# Designing a minibinder for a Nitrospirota Toprim domain-containing protein

The target is a Toprim domain-containing protein from a Nitrospirota bacterium.

Target sequence: MKLDIEEIEYIRRIFDDLLYLNRSIPIIVEGKRDRIALKRLGLEGKIILLHRGQNIYEFCEDILKKYEKVILLIDWDKRGEQLYQKVTDLLKGHFEEYSIFRETLIRLFGKEIKEVEEIPKILREYGIFQ

Starting binder sequence: DLKVRQILIRRRLILVKVTIKNHKREIKQIDEDAAAGKASGTSEGAKKRKAELKEEIVILKKIEPIVEEMVRKISAAVEEEEARQ

Backbone model:
């Protein structure tokens, strides 16, 4: 992966903004390792795991009972894209405002890594994360 | 809230900038493949993809200053609001 100095700064901004928003808006990730990765990047708010023993329809119903808006950071490998499509169909009207975060991360990282859990390792390699 | 709007507008600016960078990199890779004689650089599909990328860059370059101005305006509003507090 070849990230230039500007792209490294964009990544810092993205996670600063996510840190701010996550204090009041939950982030939905695919698994435990993704949540661990986001916490290592400094996120302190609610991070909810997809498919915690529920089918996807039950999961999304529970989300809609509790939250008006969500931030989706589901992986962008083949399985992750399929899950994202199903989740966005079920959460229509509740994810779109913040969908730009996943889109931006995919454009920065999408050719080299496919999973959220991989982000801390990449950033450590550039010396912008401890 | 003004801070959330600032965040989202700044995110849009970053998305525009990153997309332009990615398009330029893809064009460069196509040109390098063509110079190496690879089909991935010389095919009709590669020529069509390159033309699409150039056209999208033109559009994004027109959008970029508009979003930059939006960032300036919302940032000034946020600063004014924070100063009142």
């Amino acid at each position: 992966m070849k990230l230039d100095i500007e792209e490294i700064e964009y990544i810092r901004r993205i996670f600063d903004d996510l840190l701010y928003l996550n204090r009041s808006i939950p982030i939905i990730v695919e698994g435990k390792r993704d949540r661990i990765a986001l916490k290592r990047l400094g996120l302190e708010g609610k991070i909810i795991l997809l498919h915690r023993g529920q089918n996807i329809y039950e999961f999304c119903e529970d989300i809609l009972k509790k939250y008006e808006k969500v931030i989706l950071l589901i992986d962008w490998d083949k399985r992750g894209e399929q899950l994202y499509q199903k989740v966005t169909d079920l959460l229509k009207g509740h994810f779109e405002e913040y969908s730009i975060f996943r889109e931006t991360l995919i454009r920065l990282f999408g050719k080299e890594i496919k999973e959220v859990e991989e982000i801390p390792k990449i950033l450590r390699e550039y010396g912008i994360f401890q | 809230d003004l801070k959330v709007r600032q965040i989202l507008i700044r995110r849009r600016l970053i998305l525009v900038k990153v997309t332009i960078k990615n398009h330029k990199r893809e064009i460069k890779q196509i040109d390098e493949d063509a110079a190496a004689g690879k089909a991935s650089g010389t095919s009709e599909g590669a020529k069509k993809r390159k033309a699409e990328l150039k056209e999208e860059i033109v559009i994004l370059k027109k959008i970029e200053p508009i979003v930059e101005e939006m960032v300036r305006k919302i940032s000034a509003a946020v600063e004014e609001e924070e100063a009142r507090q």

All structures and binding effects described here were computed, so however plausible, they remain unmeasured predictions.

## The ends of the contact helix

The first design combined K3Q+K21R+R25H, and predicted affinity fell sharply. In the starting binder's first helix, K3 lay against target Y20, while K21 and R25 formed salt bridges with the target's acidic patch of D4, E6 and E7. The variant could not be placed reliably on the target, leaving no contacts to explain the loss. The starting sequence remained the working design.

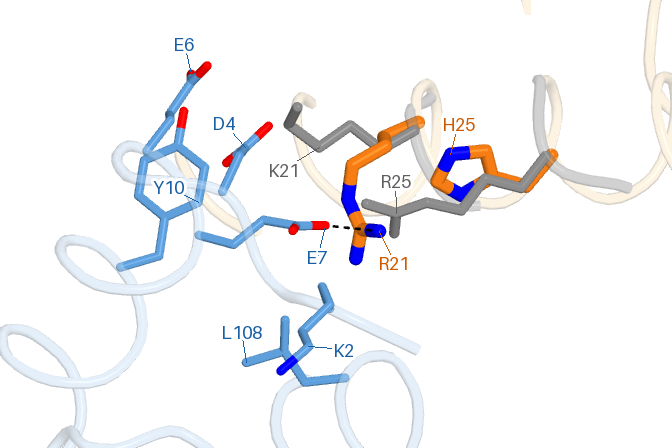
K21R and R25H near target D4, E6 and E7, with old side chains in gray, new ones in orange and target residues in blue. Only one of the repeated predictions is pictured each time, with dashes for its possible hydrogen bonds; some don't hold up in repeat predictions, and the text doesn't count them.

## The second helix

With L53A+V67L+R84A, predicted affinity rose, and this became the working design. All three positions lie in the binder's second helix, and none held a steady target contact before or after. On the first helix, I7 gained contact with target F101 and R10 with target R13, while V4 lost target Y98. The mutations may have subtly repositioned that helix, but the contacts do not establish a cause.

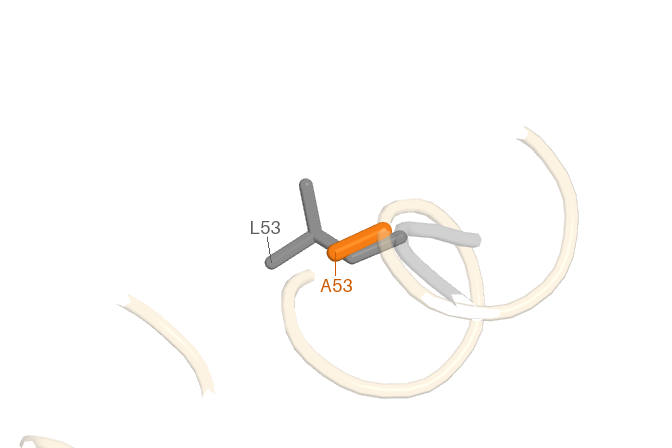
L53A, with no target residue near enough to be shown.

## The middle of the contact helix

R11M raised predicted affinity and was carried into the working design. The arginine, midway along the first helix, had rested against target I14, I100 and F101 and paired with target D17. Methionine gave up the salt bridge, kept the nonpolar contacts and added target T104. A flexible, uncharged side chain probably suits this greasy site better than a charge that is costly to strip of water.

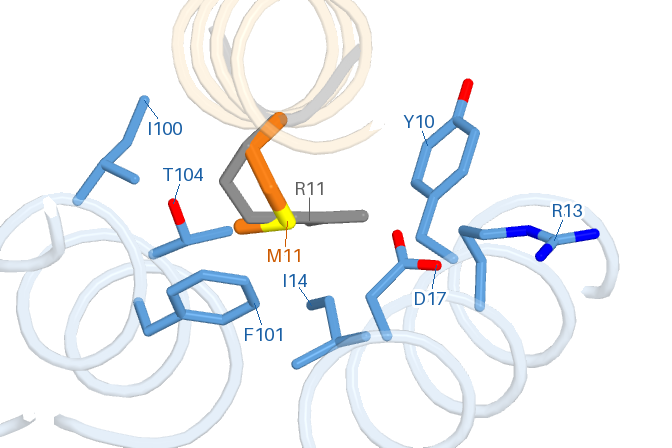
R11M among target I14, D17, I100, F101 and T104.

L15R left predicted affinity about level and was not kept. One turn along the helix, leucine had packed against target I100, E103, T104 and R107. Arginine retained I100 and R107 and formed a salt bridge with E103, but lost T104. The new charge pair may simply have offset the lost packing.

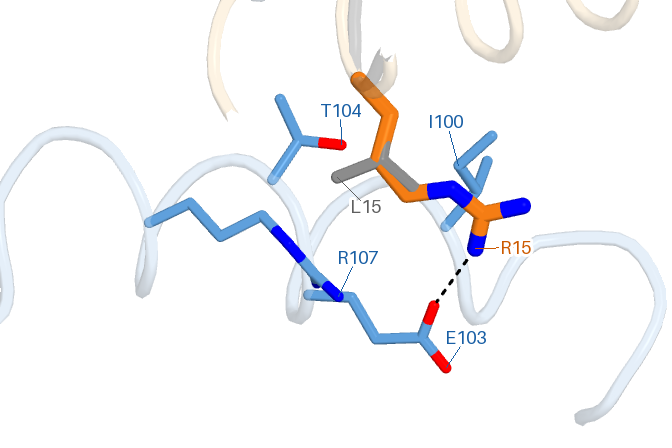
L15R beside target I100, E103, T104 and R107.

Predicted affinity held steady with T19E, so threonine stayed. Its hydrogen bond to target R107 became a salt bridge, but the glutamate also came close to the negative charge of target E103. Attraction and repulsion plausibly cancelled.

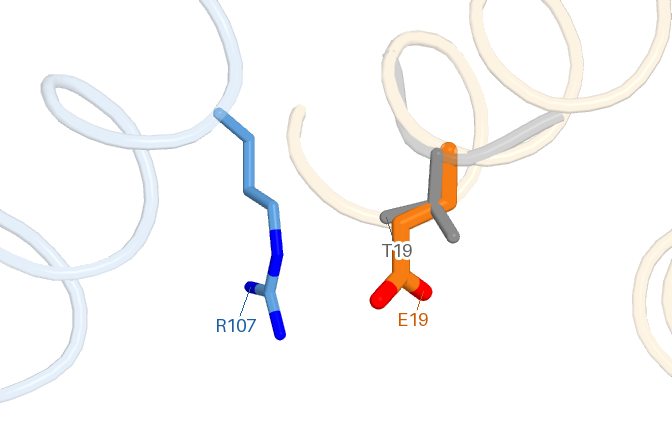
T19E next to target R107.

## The N-terminus and the nonpolar face

D1S made no real difference to predicted affinity and was set aside. The aspartate at the binder's N-terminal tip only grazed target Y20, and serine made no lasting contact, so there was apparently little to gain or lose.

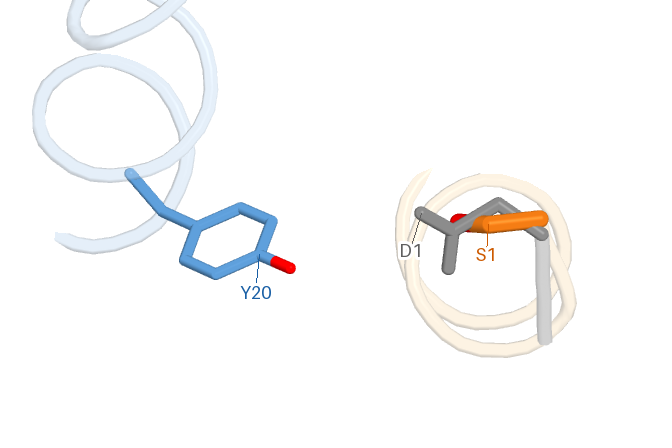
D1S near target Y20.

For D1S+I14W+V18E, predicted affinity dropped steeply. Tryptophan kept binder I14's contact with target Y10 and traded target R13 for T104 and L108. V18 had nestled against target Y10, R107 and L108, whereas glutamate kept only R107 and approached the like-charged target E7. Binder K17 and K21 also lost contacts, although R12 gained a salt bridge with target E103. Since D1S alone was neutral, the added bulk at 14, the charge at 18 or both were probably responsible.

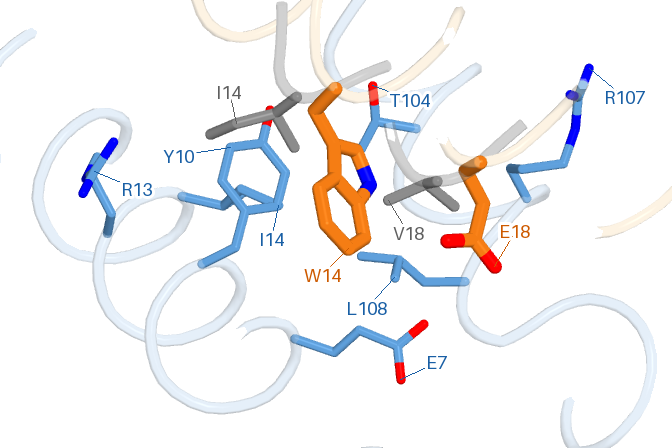
I14W and V18E amid target E7, Y10, R13, T104, R107 and L108.

I7V+R12H+V18K also brought a large fall in predicted affinity. Binder I7 had spanned target D17, Y20, L21 and F101, and the shorter valine no longer reached Y20 or L21. Histidine preserved the contact of binder R12 with target I100. Lysine at 18 left target Y10 and paired with target E7, while binder R25 lost its bridges to D4 and E7. The new salt bridge may have displaced an existing one as the nonpolar packing thinned.

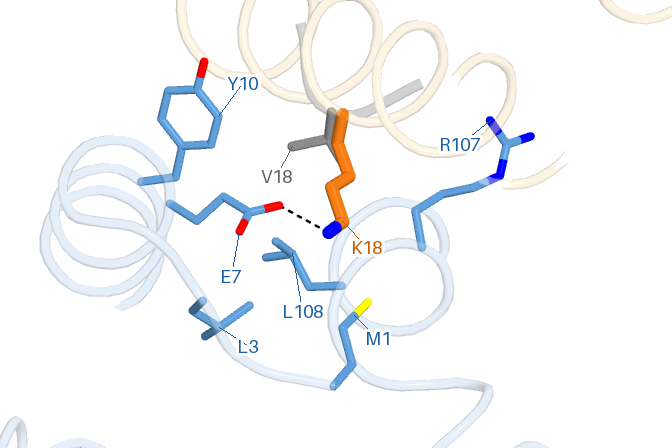
V18K near target E7, Y10, R107 and L108.

Predicted affinity fell far below the working design's with I7L+V18I+K21P. Leucine at 7 lost target F101, while isoleucine at 18 kept the same partners as valine. Proline removed binder K21's contacts with the acidic patch, and R25 lost its bridge to target D4. Proline lacks the backbone hydrogen that a helix needs and may have distorted this one, though its effect was not tested alone.

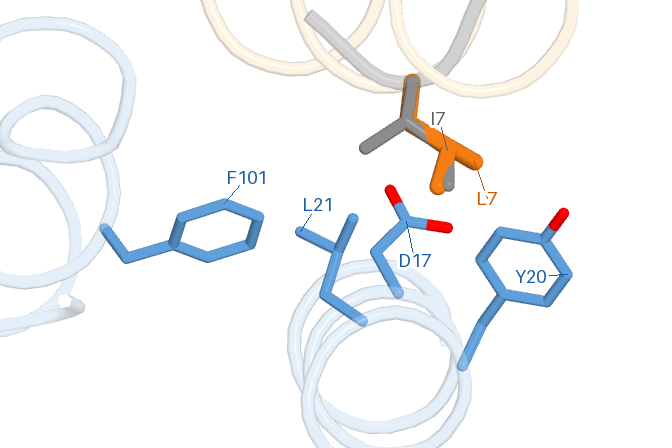
I7L against target D17, Y20, L21 and F101.

## The acidic patch and the Y10 region

K21N produced little change in predicted affinity and was not adopted. Lysine had bridged to target D4 and E6 and leaned on E7, whereas asparagine only brushed these residues. Exposed salt bridges compete with water and often contribute little. This suggests that losing those bridges was not enough to explain the earlier decline with proline.

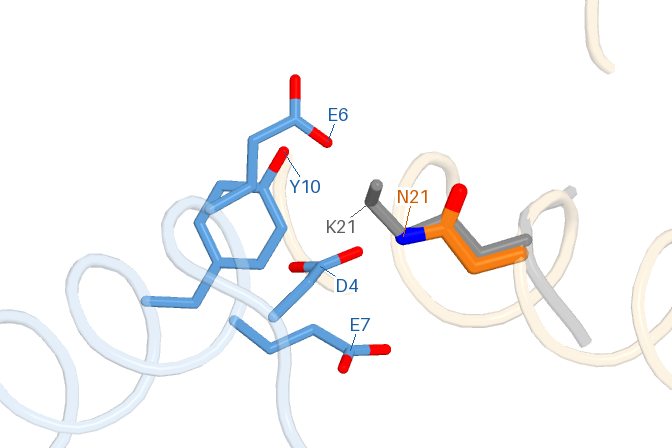
K21N facing target D4, E6, E7 and Y10.

I14R+L15V+V18I lowered predicted affinity greatly. Arginine at 14 kept target Y10 and reached target D17, but placed its positive charge beside target R13. Valine at 15 held only target T104, losing I100, E103 and R107, and isoleucine at 18 lost R107 as well. Binder I7 also came away from target F101. The added salt bridge apparently could not make up for the repulsion and widespread loss of packing.

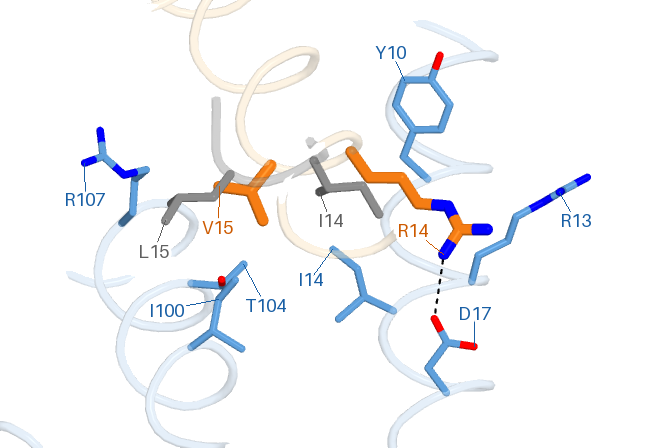
I14R and L15V near target Y10, R13, D17, I100, T104 and R107.

With K17L, predicted affinity was essentially unchanged, and lysine stayed. Both side chains lay against target Y10. The carbon stem of lysine probably already supplied the nonpolar surface that leucine offered.

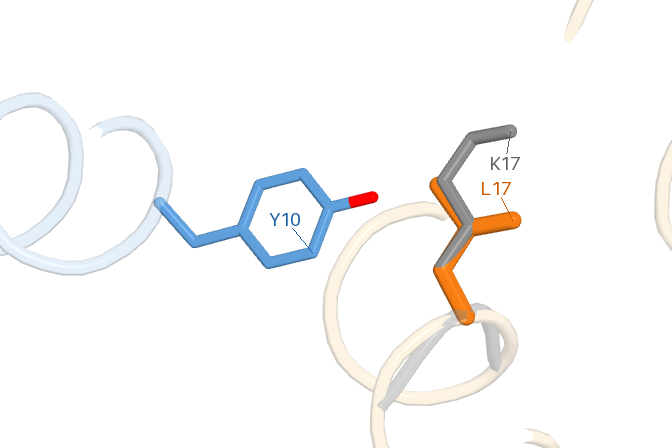
K17L alongside target Y10.

## The rim of the interface

V4K neither raised nor lowered predicted affinity appreciably and was not kept. Near the start of the first helix, a nonpolar contact with target L21 gave way to a hydrogen bond with target Y98, seemingly an even exchange.

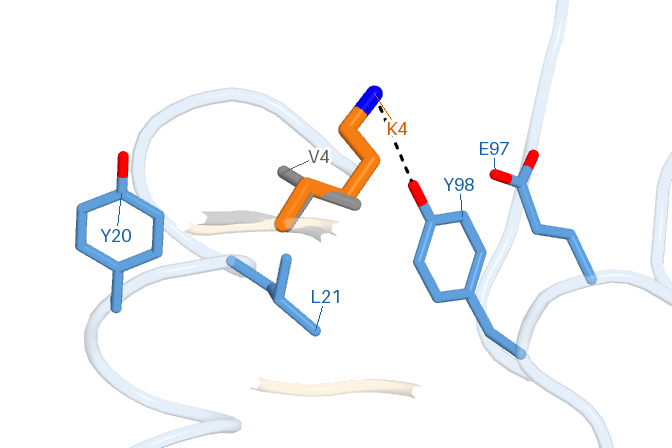
V4K near target Y20, L21, E97 and Y98.

K17Q+G45A+A76V likewise gave a similar predicted affinity, leaving the working design as it was. Glutamine stayed against target Y10 and added a hydrogen bond to it, perhaps worth little so close to solvent. Positions 45 and 76, in the second helix, had no steady target contact in either form.

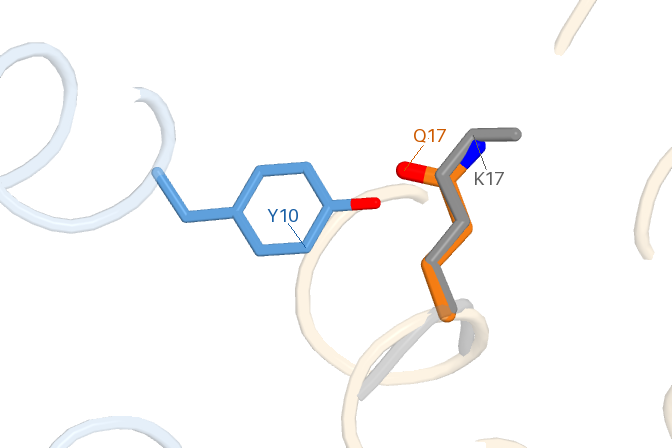
K17Q beside target Y10.

## Along the central contact face

Predicted affinity plunged with I7K+R12F+V18T. Binder I7 and V18 had occupied largely nonpolar sites, and R12 had touched target I100. No dependable binding arrangement emerged for the variant. Adding a charge at 7 and a hydroxyl at 18 could have weakened both sites, but there were no new contacts to confirm this.

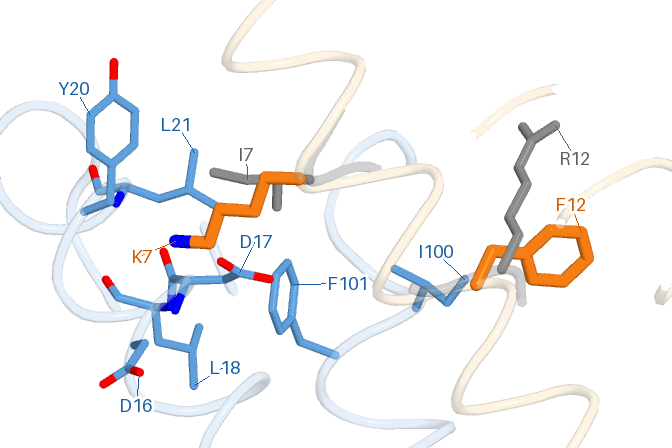
I7K and R12F laid onto the working design's pose, near target D17, Y20, L21, I100 and F101.

The design with I7L+L8N+R12Y showed a large loss of predicted affinity. Leucine at 7 again missed target F101. Binder L8 had packed against the target loop residues E97 and Y98, but asparagine offered only a hydrogen bond to E97. Tyrosine at 12 kept target I100, and binder R25 gained contact with target M1. Reduced nonpolar coverage at 7 and 8 is a plausible cause, though the mutations were not separated.

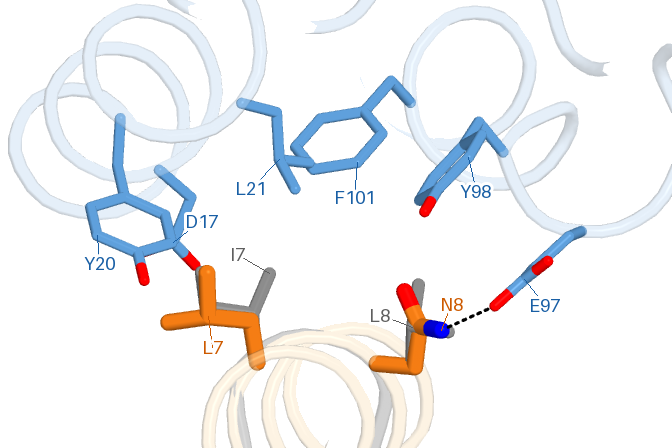
I7L and L8N near target D17, Y20, L21, E97, Y98 and F101.

V18N alone sent predicted affinity down sharply. Of valine's target partners Y10, R107 and L108, asparagine retained only L108. Binder L15 also lost target T104, and K21 packed less against target E6. This site appears to need a compact nonpolar side chain, which may help explain the earlier declines in designs with glutamate, lysine or threonine there.

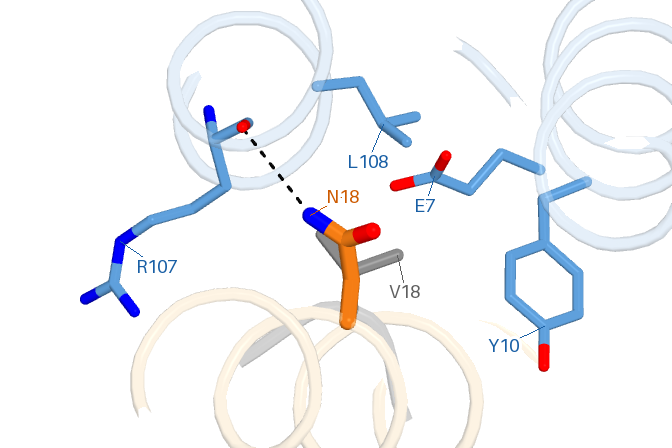
V18N near target E7, Y10, R107 and L108.

R10Q+M11F+K21E caused a steep decline in predicted affinity. Glutamine at 10 lost contact with the target, including the salt bridge to D17. Phenylalanine at 11 kept target I14, I100 and F101 but exchanged T104 for R13 and D17. Glutamate at 21 only skimmed target E7, and binder K17 lost target Y10. The missing bridge, the rigid ring and a negative charge facing the acidic patch could each have contributed.

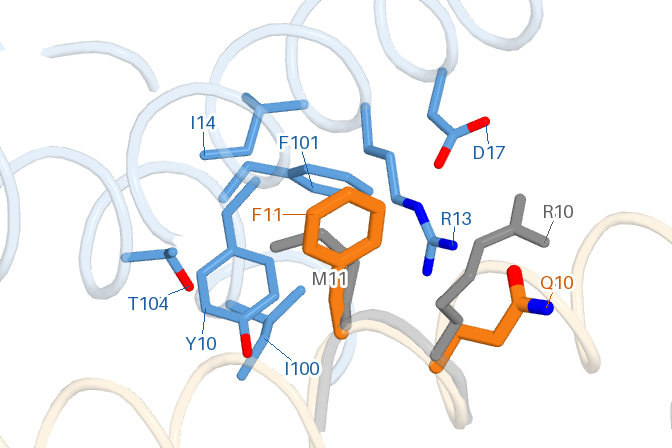
M11F and R10Q among target R13, I14, D17, I100, F101 and T104.

## The final complex

The best design overall carried R11M+L53A+V67L+R84A. Its predicted affinity was far above that of the starting binder, and its interface was modelled with confidence.

Final sequence: DLKVRQILIRMRLILVKVTIKNHKREIKQIDEDAAAGKASGTSEGAKKRKAEAKEEIVILKKIEPILEEMVRKISAAVEEEEAAQ

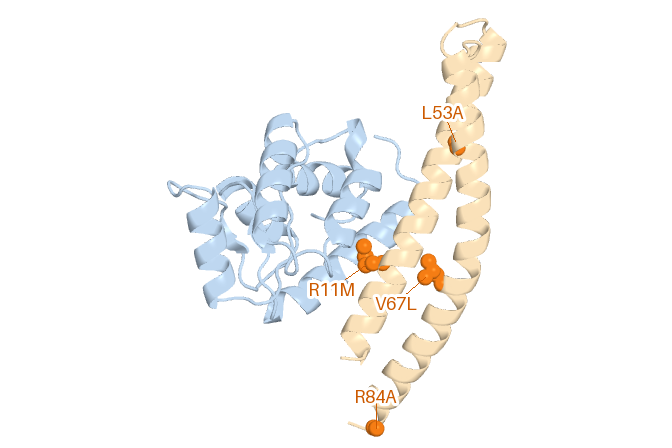
The whole final complex, with the target in pale blue, the binder in pale orange and side chains that differ from the start as orange spheres.

## What this target wants from a binder

The predictions favor a helix that presents a continuous nonpolar face. The clearest evidence supports methionine over arginine at binder position 11, against target I14, I100 and F101, and valine over asparagine at 18, against target Y10, R107 and L108. Binder I7, L8 and I14 also appear worth preserving, although they were changed only in combinations. Position 15 accepted either leucine or arginine, both of which reached target I100 and R107.

Around that face, the favored design pairs binder R10 with target D17 and binder R25 with target D4 and E7, though neither was tested alone. Positions 1, 4, 17, 19 and 21 tolerated the single mutations tried, and new polar contacts at the rim brought no predicted gain. The second helix also deserves attention, since mutations there together improved predicted affinity without steady target contact.

The predictions argue against making position 18 polar. More tentatively, they disfavor shorter or polar side chains at 7 and 8, large rings at 11 and 14, proline within the contact helix, and new charges facing like charges on the target.